Side-chain replacements in a minibinder against a YraN family protein

The target is a YraN family protein from Coriobacteriia, with this sequence: MADDLKTGDRMARAAMTTEPMAKKIAERYLASRGYEILARDWRCGGESVDIVAKDGDVAVLVDVAAGGGELGGEFAEVEAAADRLVRAAELFCDRFDIERGACRIDCLRFRLRDRDHATIRHYIGAGGVEPAC

The site combines an exposed strand edge with the face of a neighboring helix. The 66-residue binder starts from this sequence: GPSEDKLIIEKKEIGDITYVRFWLKDENGNYLRPTLAIRQIGSSDNSILEIEVYRPEISKEEWDAL

Computed backbone of the complex, before any changes:
């Protein structure tokens, strides 16, 4: 039978059920790299950020999404996501009195292989983000 | 969370690969089955890292022996 070849519904269903799982996995992955999780679903001024973390002395705004760059490529999607987060980073730094150079934007992009296996691409300092410390 | 279990993060480097296990430890100090595993090759000097995330079924004893 071609059930495995027609796993698109299962993958779509897994993507729908893995969004909360993806964020939980992202937090655990970031913790394993030594980041401290500061906030989840942070919102300010109409902006939102999935995870705010700290990497040493650097605040990190993290965007978490399924890797889905079939049409425009994942790199282009990541660059656009990072551009959208620039304003959020400005608001975050202003709200907490953090110099912009001590704030960074990262993107995590998940790709499911099956229900028990995924790949993450971690884009550190994703596109257009300046300056690094 | 709703559980009194404590999350414990353990890492081992074997060759160029970093393995991570996320264990739950109950209030009596017993390690439960891991909820998540990560595999990453080497430490990265570049801006893009690729990480494998999976659910292994090895025991704490098997992990400790690695």
């Amino acid at each position: 039978m071609a059930d495995d070849l027609k796993t698109g519904d299962r993958m779509a269903r897994a993507a729908m059920t893995t969004e909360p799982m993806a964020k939980k996995i992202a937090e655990r992955y970031l913790a394993s790299r030594g980041y401290e999780i500061l906030a989840r679903d942070w919102r300010c001024g109409g902006e939102s950020v999935d995870i705010v973390a700290k990497d040493g002395d650097v605040a990190v705004l993290v965007d978490v999404a399924a890797g889905g760059g079939e049409l425009g490529g994942e790199f282009a999607e990541v660059e656009a996501a990072a551009d959208r987060l620039v304003r959020a980073a400005e608001l975050f730094c202003d709200r907490f009195d953090i110099e912009r150079g001590a704030c960074r934007i990262d993107c995590l992009r998940f790709r499911l292989r099956d229900r028990d296996h995924a790949t993450i691409r971690h884009y550190i300092g994703a596109g257009g983000v300046e300056p690094a410390c | 969370g709703p559980s009194e279990d404590k999350l414990i993060i353990e890492k081992k480097e074997i060759g160029d690969i970093t393995y991570v296990r996320f264990w739950l430890k109950d209030e009596n100090g017993n390690y439960l089955r891991p909820t998540l595993a990560i595999r990453q090759i080497g430490s990265s000097d570049n801006s893009i890292l690729e990480i494998e995330v999976y659910r292994p079924e090895i025991s704490k004893e098997e992990w400790d022996a690695l």

The binder's fourth strand pairs with the target backbone from Asp116 to Ile124, while its sheet covers target Ile25, Arg28, Tyr29 and Ser32 on the helix. All structures and binding effects are computed and would need experiments to confirm them. Each step modifies the reference, meaning the best design so far, and replacements carry forward only where stated.

The first step changes leucine 49 to tyrosine and arginine 55 to serine. The leucine rests against target Arg33 and Ile124, and the arginine forms a salt bridge with target Asp116. The pair is predicted to underperform the reference by a wide margin. No reliable complex emerges, so the cause is unresolved.

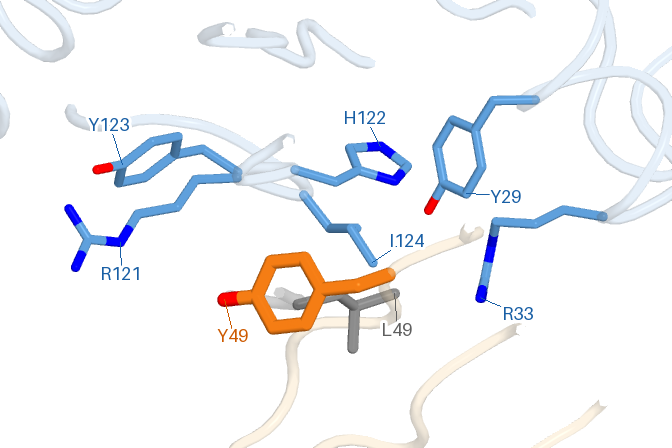
Leucine 49 to tyrosine is overlaid on the earlier pose, with the old side chain gray, the new one orange, and target residues including Arg33 and Ile124 blue. Dashes in these pictures mark polar contacts in a single prediction; the description keeps to bonds found in a majority of the models.

Isoleucine 9 to tyrosine and leucine 36 to arginine alter residues touching target Ala31 and Ser32, and Ile25 and Arg28, respectively. This sequence is predicted to bind far more loosely. Its placement is uncertain, though a positive charge beside target Arg28 could be unfavorable.

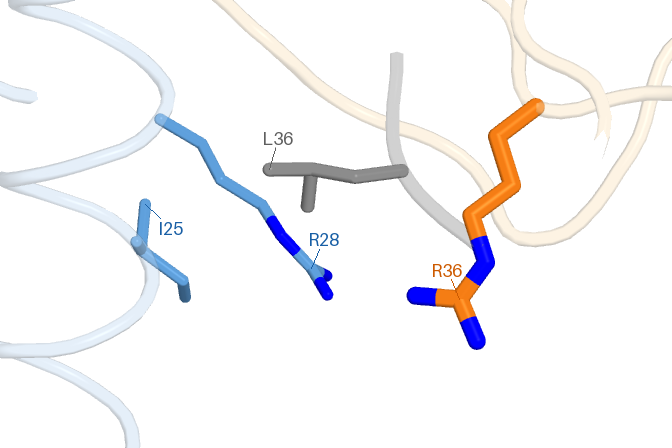
Leucine 36 to arginine is overlaid on the earlier pose near target Ile25 and Arg28.

Leucine 36 to valine shortens that same helix contact, while isoleucine 51 to lysine replaces a neighbor of target Tyr29. Computed binding is much lower. No dependable pose results, but both replacements plausibly weaken the nonpolar cover over the helix.

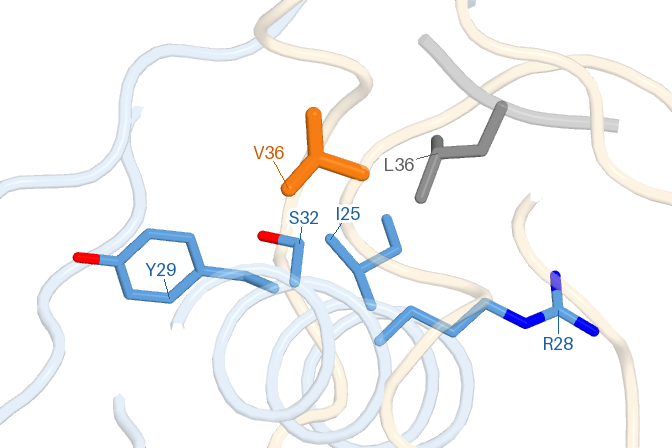
Leucine 36 to valine is overlaid on the earlier pose near target Ile25, Arg28 and Tyr29.

Isoleucine 48 to methionine and arginine 55 to asparagine change the partners of target Tyr123 and Asp116. Once they are introduced, the design becomes a far weaker binder in the prediction. Without a settled pose, contacts cannot explain the loss.

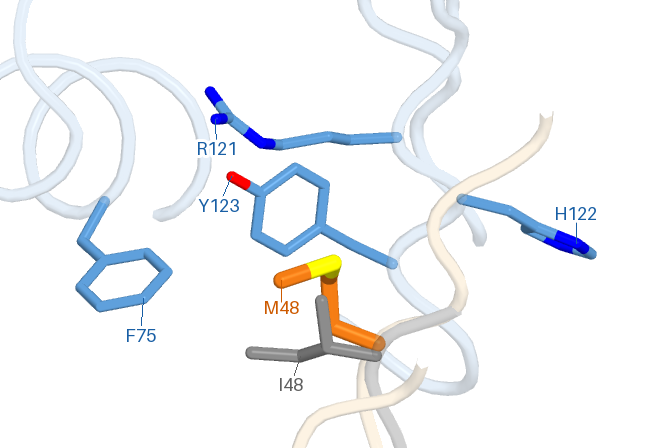
Isoleucine 48 to methionine is shown with target Phe75 and Tyr123.

Lysine 11 to arginine and tyrosine 54 to phenylalanine follow. The lysine hydrogen-bonds to the backbone of target Ser32, and the tyrosine lies against target His117. Per the model, the pair probably impairs recognition. Both replacements are conservative, yet the binder cannot be placed reliably, and the reason is unclear.

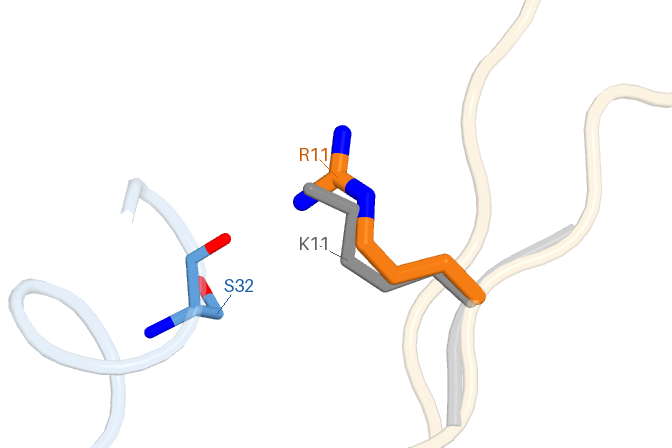
Lysine 11 to arginine is overlaid on the earlier pose near target Ser32.

The next step combines leucine 49 to glutamate, glutamate 52 to histidine and valine 53 to histidine. On the target, the leucine meets Arg33 and Ile124, the glutamate grazes His117 and Ala118, and the valine meets Ile25 and Ile120. The set is predicted to fall far short of the reference. The geometry is undetermined, but polar groups may be costly at two nonpolar contacts.

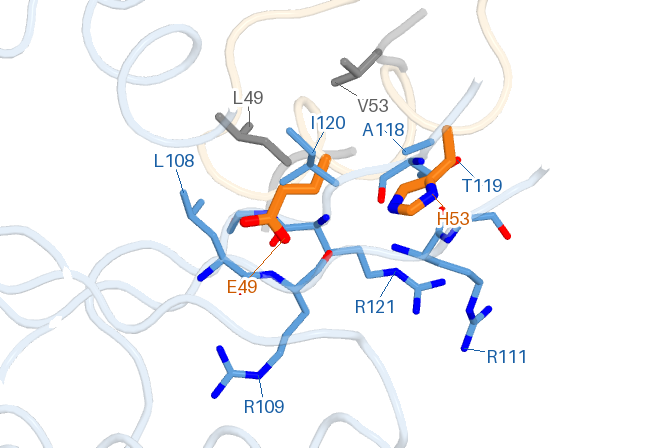
Valine 53 to histidine and leucine 49 to glutamate are overlaid on the earlier pose near target Ala118, Ile120 and His122.

Proline 34 to tyrosine and aspartate 45 to glycine affect residues with no lasting target contact. This sequence is predicted to bind far more tightly and becomes the reference. The binder shifts, bringing its Tyr34 onto target Ile25 and its Leu24 onto target Lys24 and Ile25, while its Ile9 leaves the helix. The ring may extend the nonpolar surface, and the glycine, still without contact, may relax its loop, but their contributions cannot be separated.

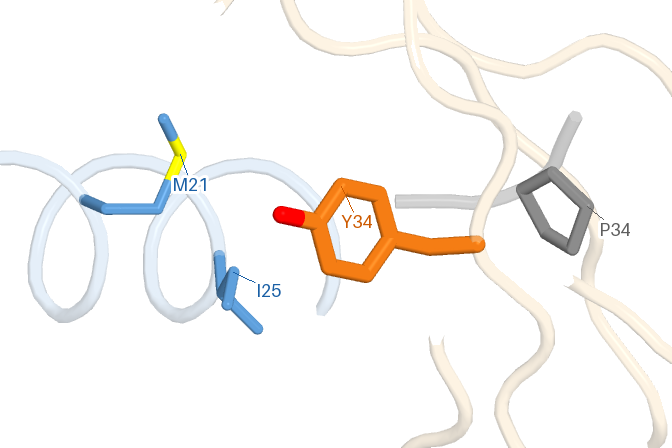
Proline 34 to tyrosine is shown in the new pose with target Met21 and Ile25.

Lysine 25 to arginine comes with arginine 55 to tyrosine. The lysine brushes target Met21 and Lys24, while the original arginine pairs with target Asp116 close to target Arg115. Predicted binding is about steady. Binder Arg25 bonds through its backbone to target Lys24, and binder Tyr55 meets target Arg13 while keeping the strand pairing. Relief of repulsion from Arg115 may offset the lost salt bridge.

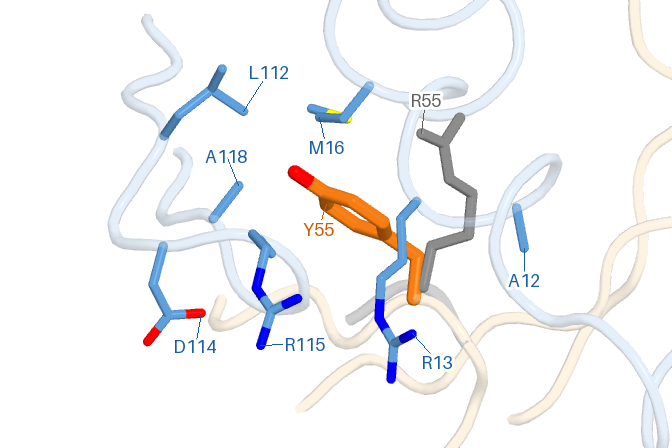
Arginine 55 to tyrosine is shown in the new pose with target Arg13, Met16 and Arg115.

Glutamate 52 to histidine and valine 53 to tryptophan replace a hydrogen-bond partner of target His117 and Thr119 and a small residue among target Ile25, Ala118 and Ile120. With both in place, the design is expected to be a much weaker binder. The histidine loses Thr119, the tryptophan trades Ile120 for target Met16, and salt bridges to target Asp116 and Arg121 disappear. The bulky ring may unsettle the paired strand.

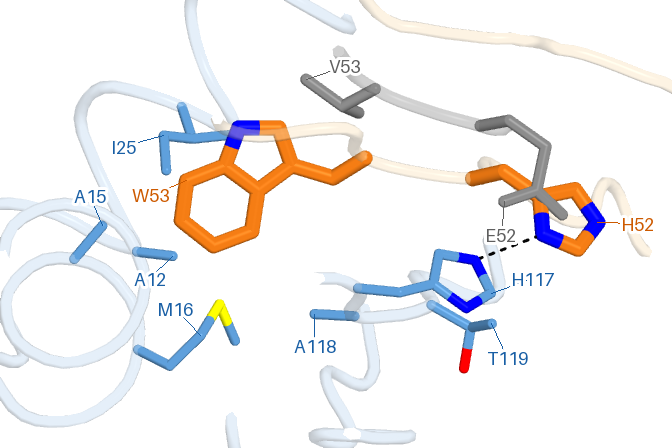
Valine 53 to tryptophan and glutamate 52 to histidine are shown with target Met16, Ile25 and His117.

Isoleucine 38 to histidine and arginine 55 to tyrosine change the partners of target Tyr29 and Asp116. In the model, they probably impair recognition. The histidine leaves Tyr29 to bond with target Ser32, and a shift takes binder Leu24 and Tyr34 off target Ile25. Because binder Tyr55 is tolerated in the earlier pairing, the histidine is the likelier cause.

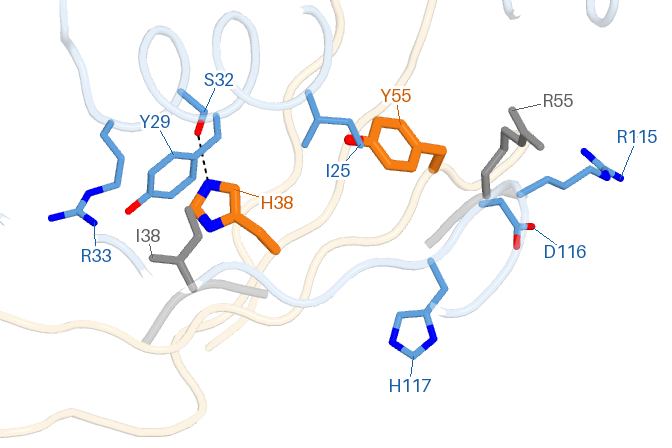
Arginine 55 to tyrosine and isoleucine 38 to histidine are shown with target Tyr29, Ser32 and Asp116.

Phenylalanine 22 to valine shrinks a contact with target Arg28, and leucine 49 to phenylalanine enlarges one with target Arg33 and Ile124. The pair roughly matches the reference in predicted binding. Both residues keep their partners, suggesting that these positions accept nonpolar groups of different sizes.

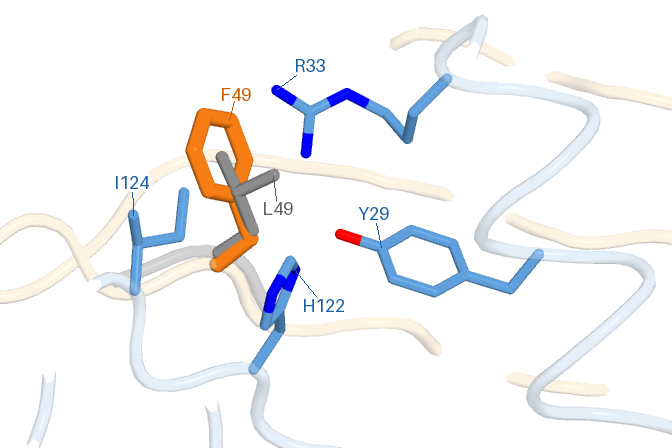
Leucine 49 to phenylalanine is shown with target Arg33 and Ile124.

Leucine 7 to tyrosine and arginine 55 to leucine alter a loop contact with target Arg28 and the salt bridge to target Asp116. This sequence is predicted to bind more tightly, and both replacements carry forward. In a shifted pose, binder Tyr7 bonds through its backbone to Arg28 and touches target Ile37. Binder Leu55 meets target Met16 and retains the backbone bond to Asp116. A nonpolar residue may suit this spot better than a charge beside target Arg115, although either replacement could supply the gain.

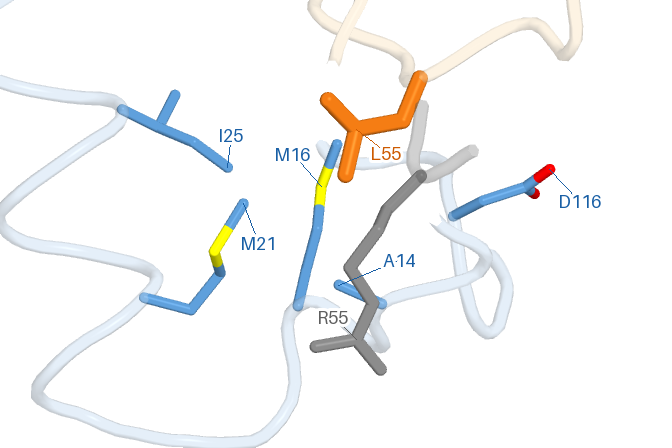
Arginine 55 to leucine is shown in the new pose with target Met16 and Asp116.

Serine 47 to phenylalanine and glutamate 52 to leucine change a backbone partner of target Ile124 and a hydrogen-bond partner of target His117. Computed binding is lower. The phenylalanine adds packing against Ile124, while the leucine touches His117 without bonding to it. The lost polar interaction may outweigh the added contact.

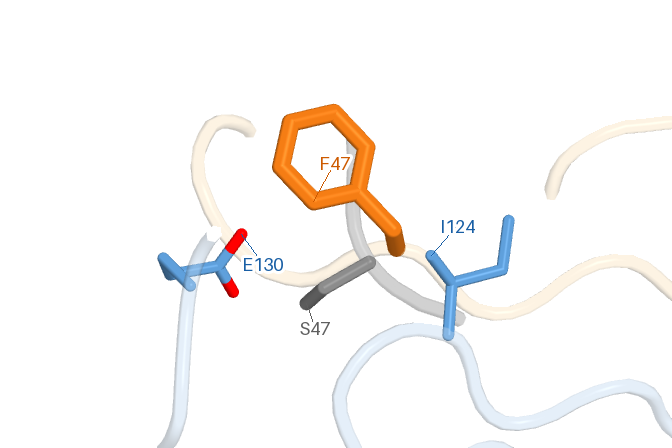
Serine 47 to phenylalanine is shown with target Ile124 and Glu130.

Phenylalanine 22 to leucine, beside target Arg28, is paired with serine 59 to asparagine, in a loop off the interface. Once they are introduced, the modelled binder is neither clearly tighter nor weaker. The pose moves and binder Glu4 gains a salt bridge to Arg28. The leucine keeps the old contact, again suggesting that the ring is dispensable.

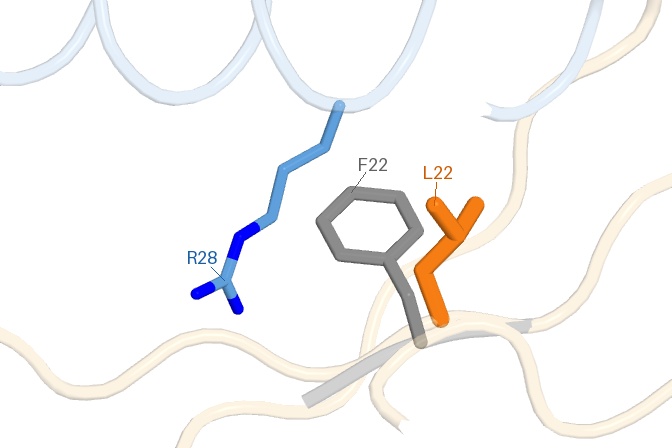
Phenylalanine 22 to leucine is shown in the new pose with target Arg28.

Glycine 42 to serine, serine 47 to threonine and proline 56 to lysine come next. Of the old residues, only the serine steadily engages the target, through backbone pairing with Ile124. Per the model, the set probably enhances recognition, and it becomes the reference. The threonine adds packing on Ile124, while the other two make no lasting contact. As the pose adjusts, binder Ile9 reaches target Arg28, binder Phe22 meets target Ile25, and binder Tyr34 bonds to the backbone of target Ala15. Threonine's preference for strands and the removal of proline may both favor the paired strand.

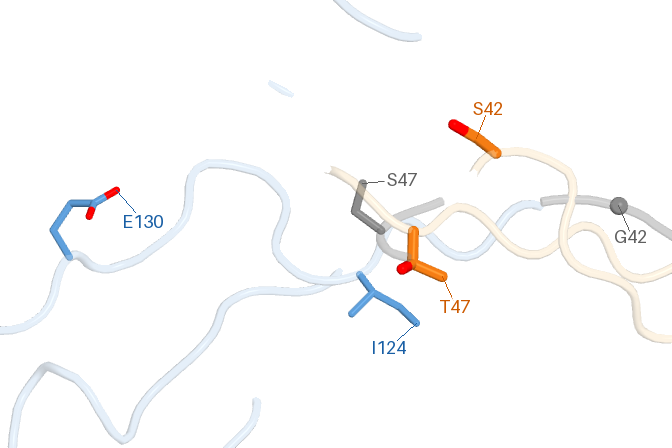
Serine 47 to threonine and glycine 42 to serine are shown with target Ile124 and Glu130.

Phenylalanine 22 to tyrosine and valine 53 to histidine replace residues against target Ile25 and Arg28, and Met16, Ala118 and Ile120, respectively. The pair is predicted to underperform the reference. The tyrosine leaves Ile25 and bonds to the Arg28 backbone, while the histidine loses packing with Met16 and Ala118. Added polarity may fit these largely nonpolar surfaces poorly.

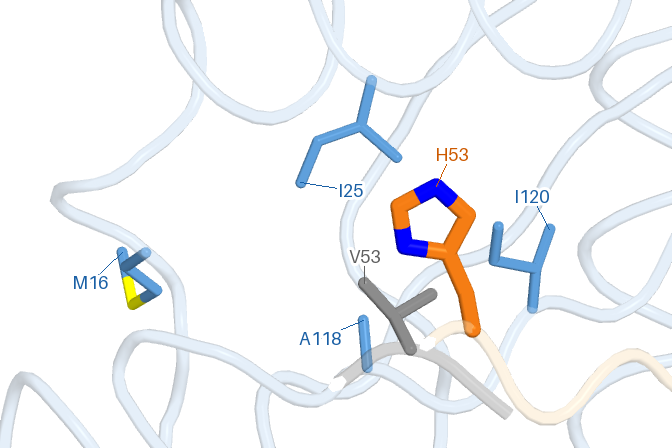
Valine 53 to histidine is shown with target Met16, Ile25, Ala118 and Ile120.

Another step combines leucine 24 to glutamine, isoleucine 48 to valine and glutamate 52 to aspartate. On the target, the leucine covers Met21, Lys24 and Arg28, the isoleucine meets Phe75 and Tyr123, and the glutamate bonds to His117 and Thr119. This sequence is predicted to bind far more loosely. The aspartate preserves the hydrogen bonds, but the other two give up Met21, Lys24 and Phe75, suggesting that reduced packing is responsible.

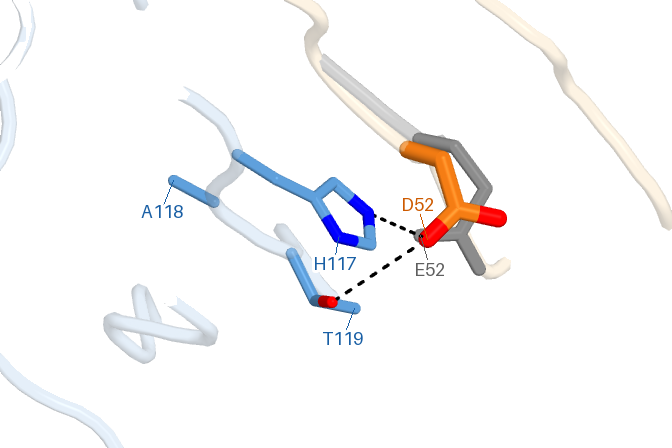
Glutamate 52 to aspartate is shown with target His117 and Thr119.

Tyrosine 34 to leucine and glutamate 52 to lysine replace the hydrogen-bond partners of the target's Ala15 backbone and of its His117 and Thr119. Expected binding is lower. The leucine still touches target Ile25, but the lysine only skims the target strand. Those hydrogen bonds are all lost, which may explain the decline.

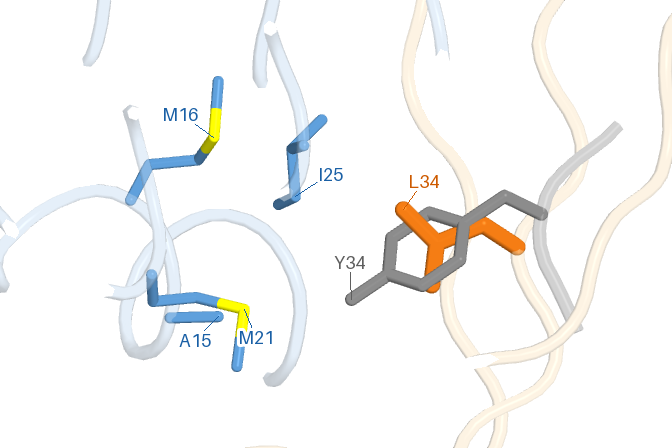
Tyrosine 34 to leucine is shown with target Ala15 and Ile25.

Isoleucine 38 to lysine and leucine 49 to tyrosine alter contacts with target Tyr29 and with target Arg33 and Ile124. With both introduced, the design becomes a far weaker binder in the prediction. The tyrosine keeps the leucine's partners, whereas the lysine leaves Tyr29 and sits near Arg33. Charge repulsion and lost packing are plausible causes, though a cost from the tyrosine cannot be excluded.

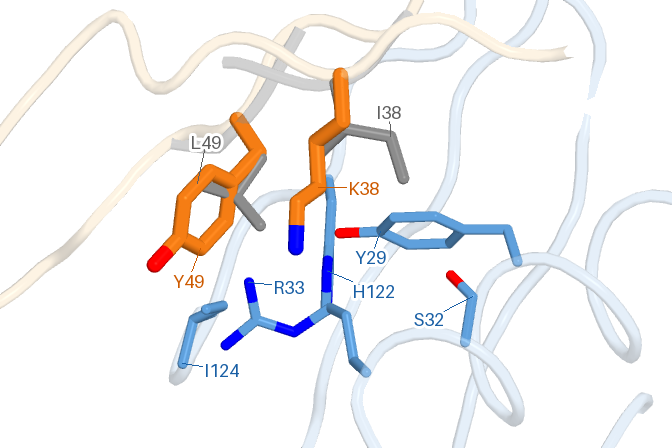
Leucine 49 to tyrosine and isoleucine 38 to lysine are shown with target Tyr29, Arg33 and Ile124.

The best design overall carries Tyr7, Tyr34, Ser42, Gly45, Thr47, Leu55 and Lys56. It has a confidently modelled interface and is predicted to bind far better than the start. Its sequence is: GPSEDKYIIEKKEIGDITYVRFWLKDENGNYLRYTLAIRQISSSGNTILEIEVYLKEISKEEWDAL

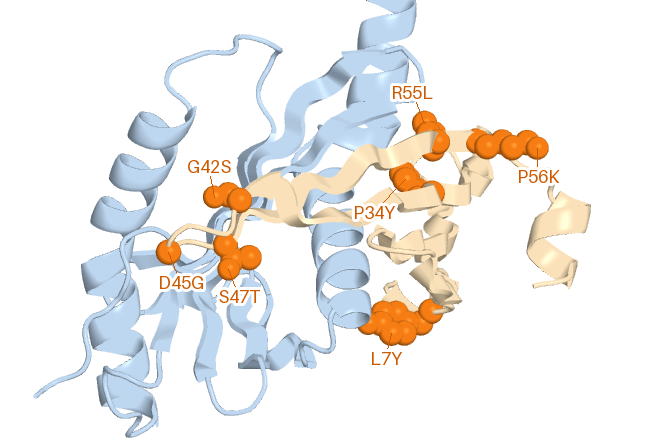
The final complex shows the target in pale blue and the binder in pale orange, with side chains that differ from the start as orange spheres.

The predictions favor a binder whose residues 47 to 55 pair with the target's strand edge. Along that strand, they favor nonpolar side chains at 48 for target Phe75 and Tyr123, at 49 for target Arg33 and Ile124, and at 51 for target Tyr29 and Ile120, with a compact valine at 53. Binder Glu50 and Glu52 supply polar contacts to target Arg121, His117 and Thr119. Threonine at 47 and leucine at 55 suit the ends, and a salt bridge to target Asp116 appears unnecessary.

Over the target helix, the predictions favor nonpolar binder residues at 22, 24, 36 and 38, with some freedom of size at 22, and a tyrosine at 34 that both packs and hydrogen-bonds. They disfavor designs with charged or polar groups at 24, 36, 38, 49 or 51, rings at 53, or no glutamate at 52. Because every step changes several residues, these preferences for individual positions remain inferences.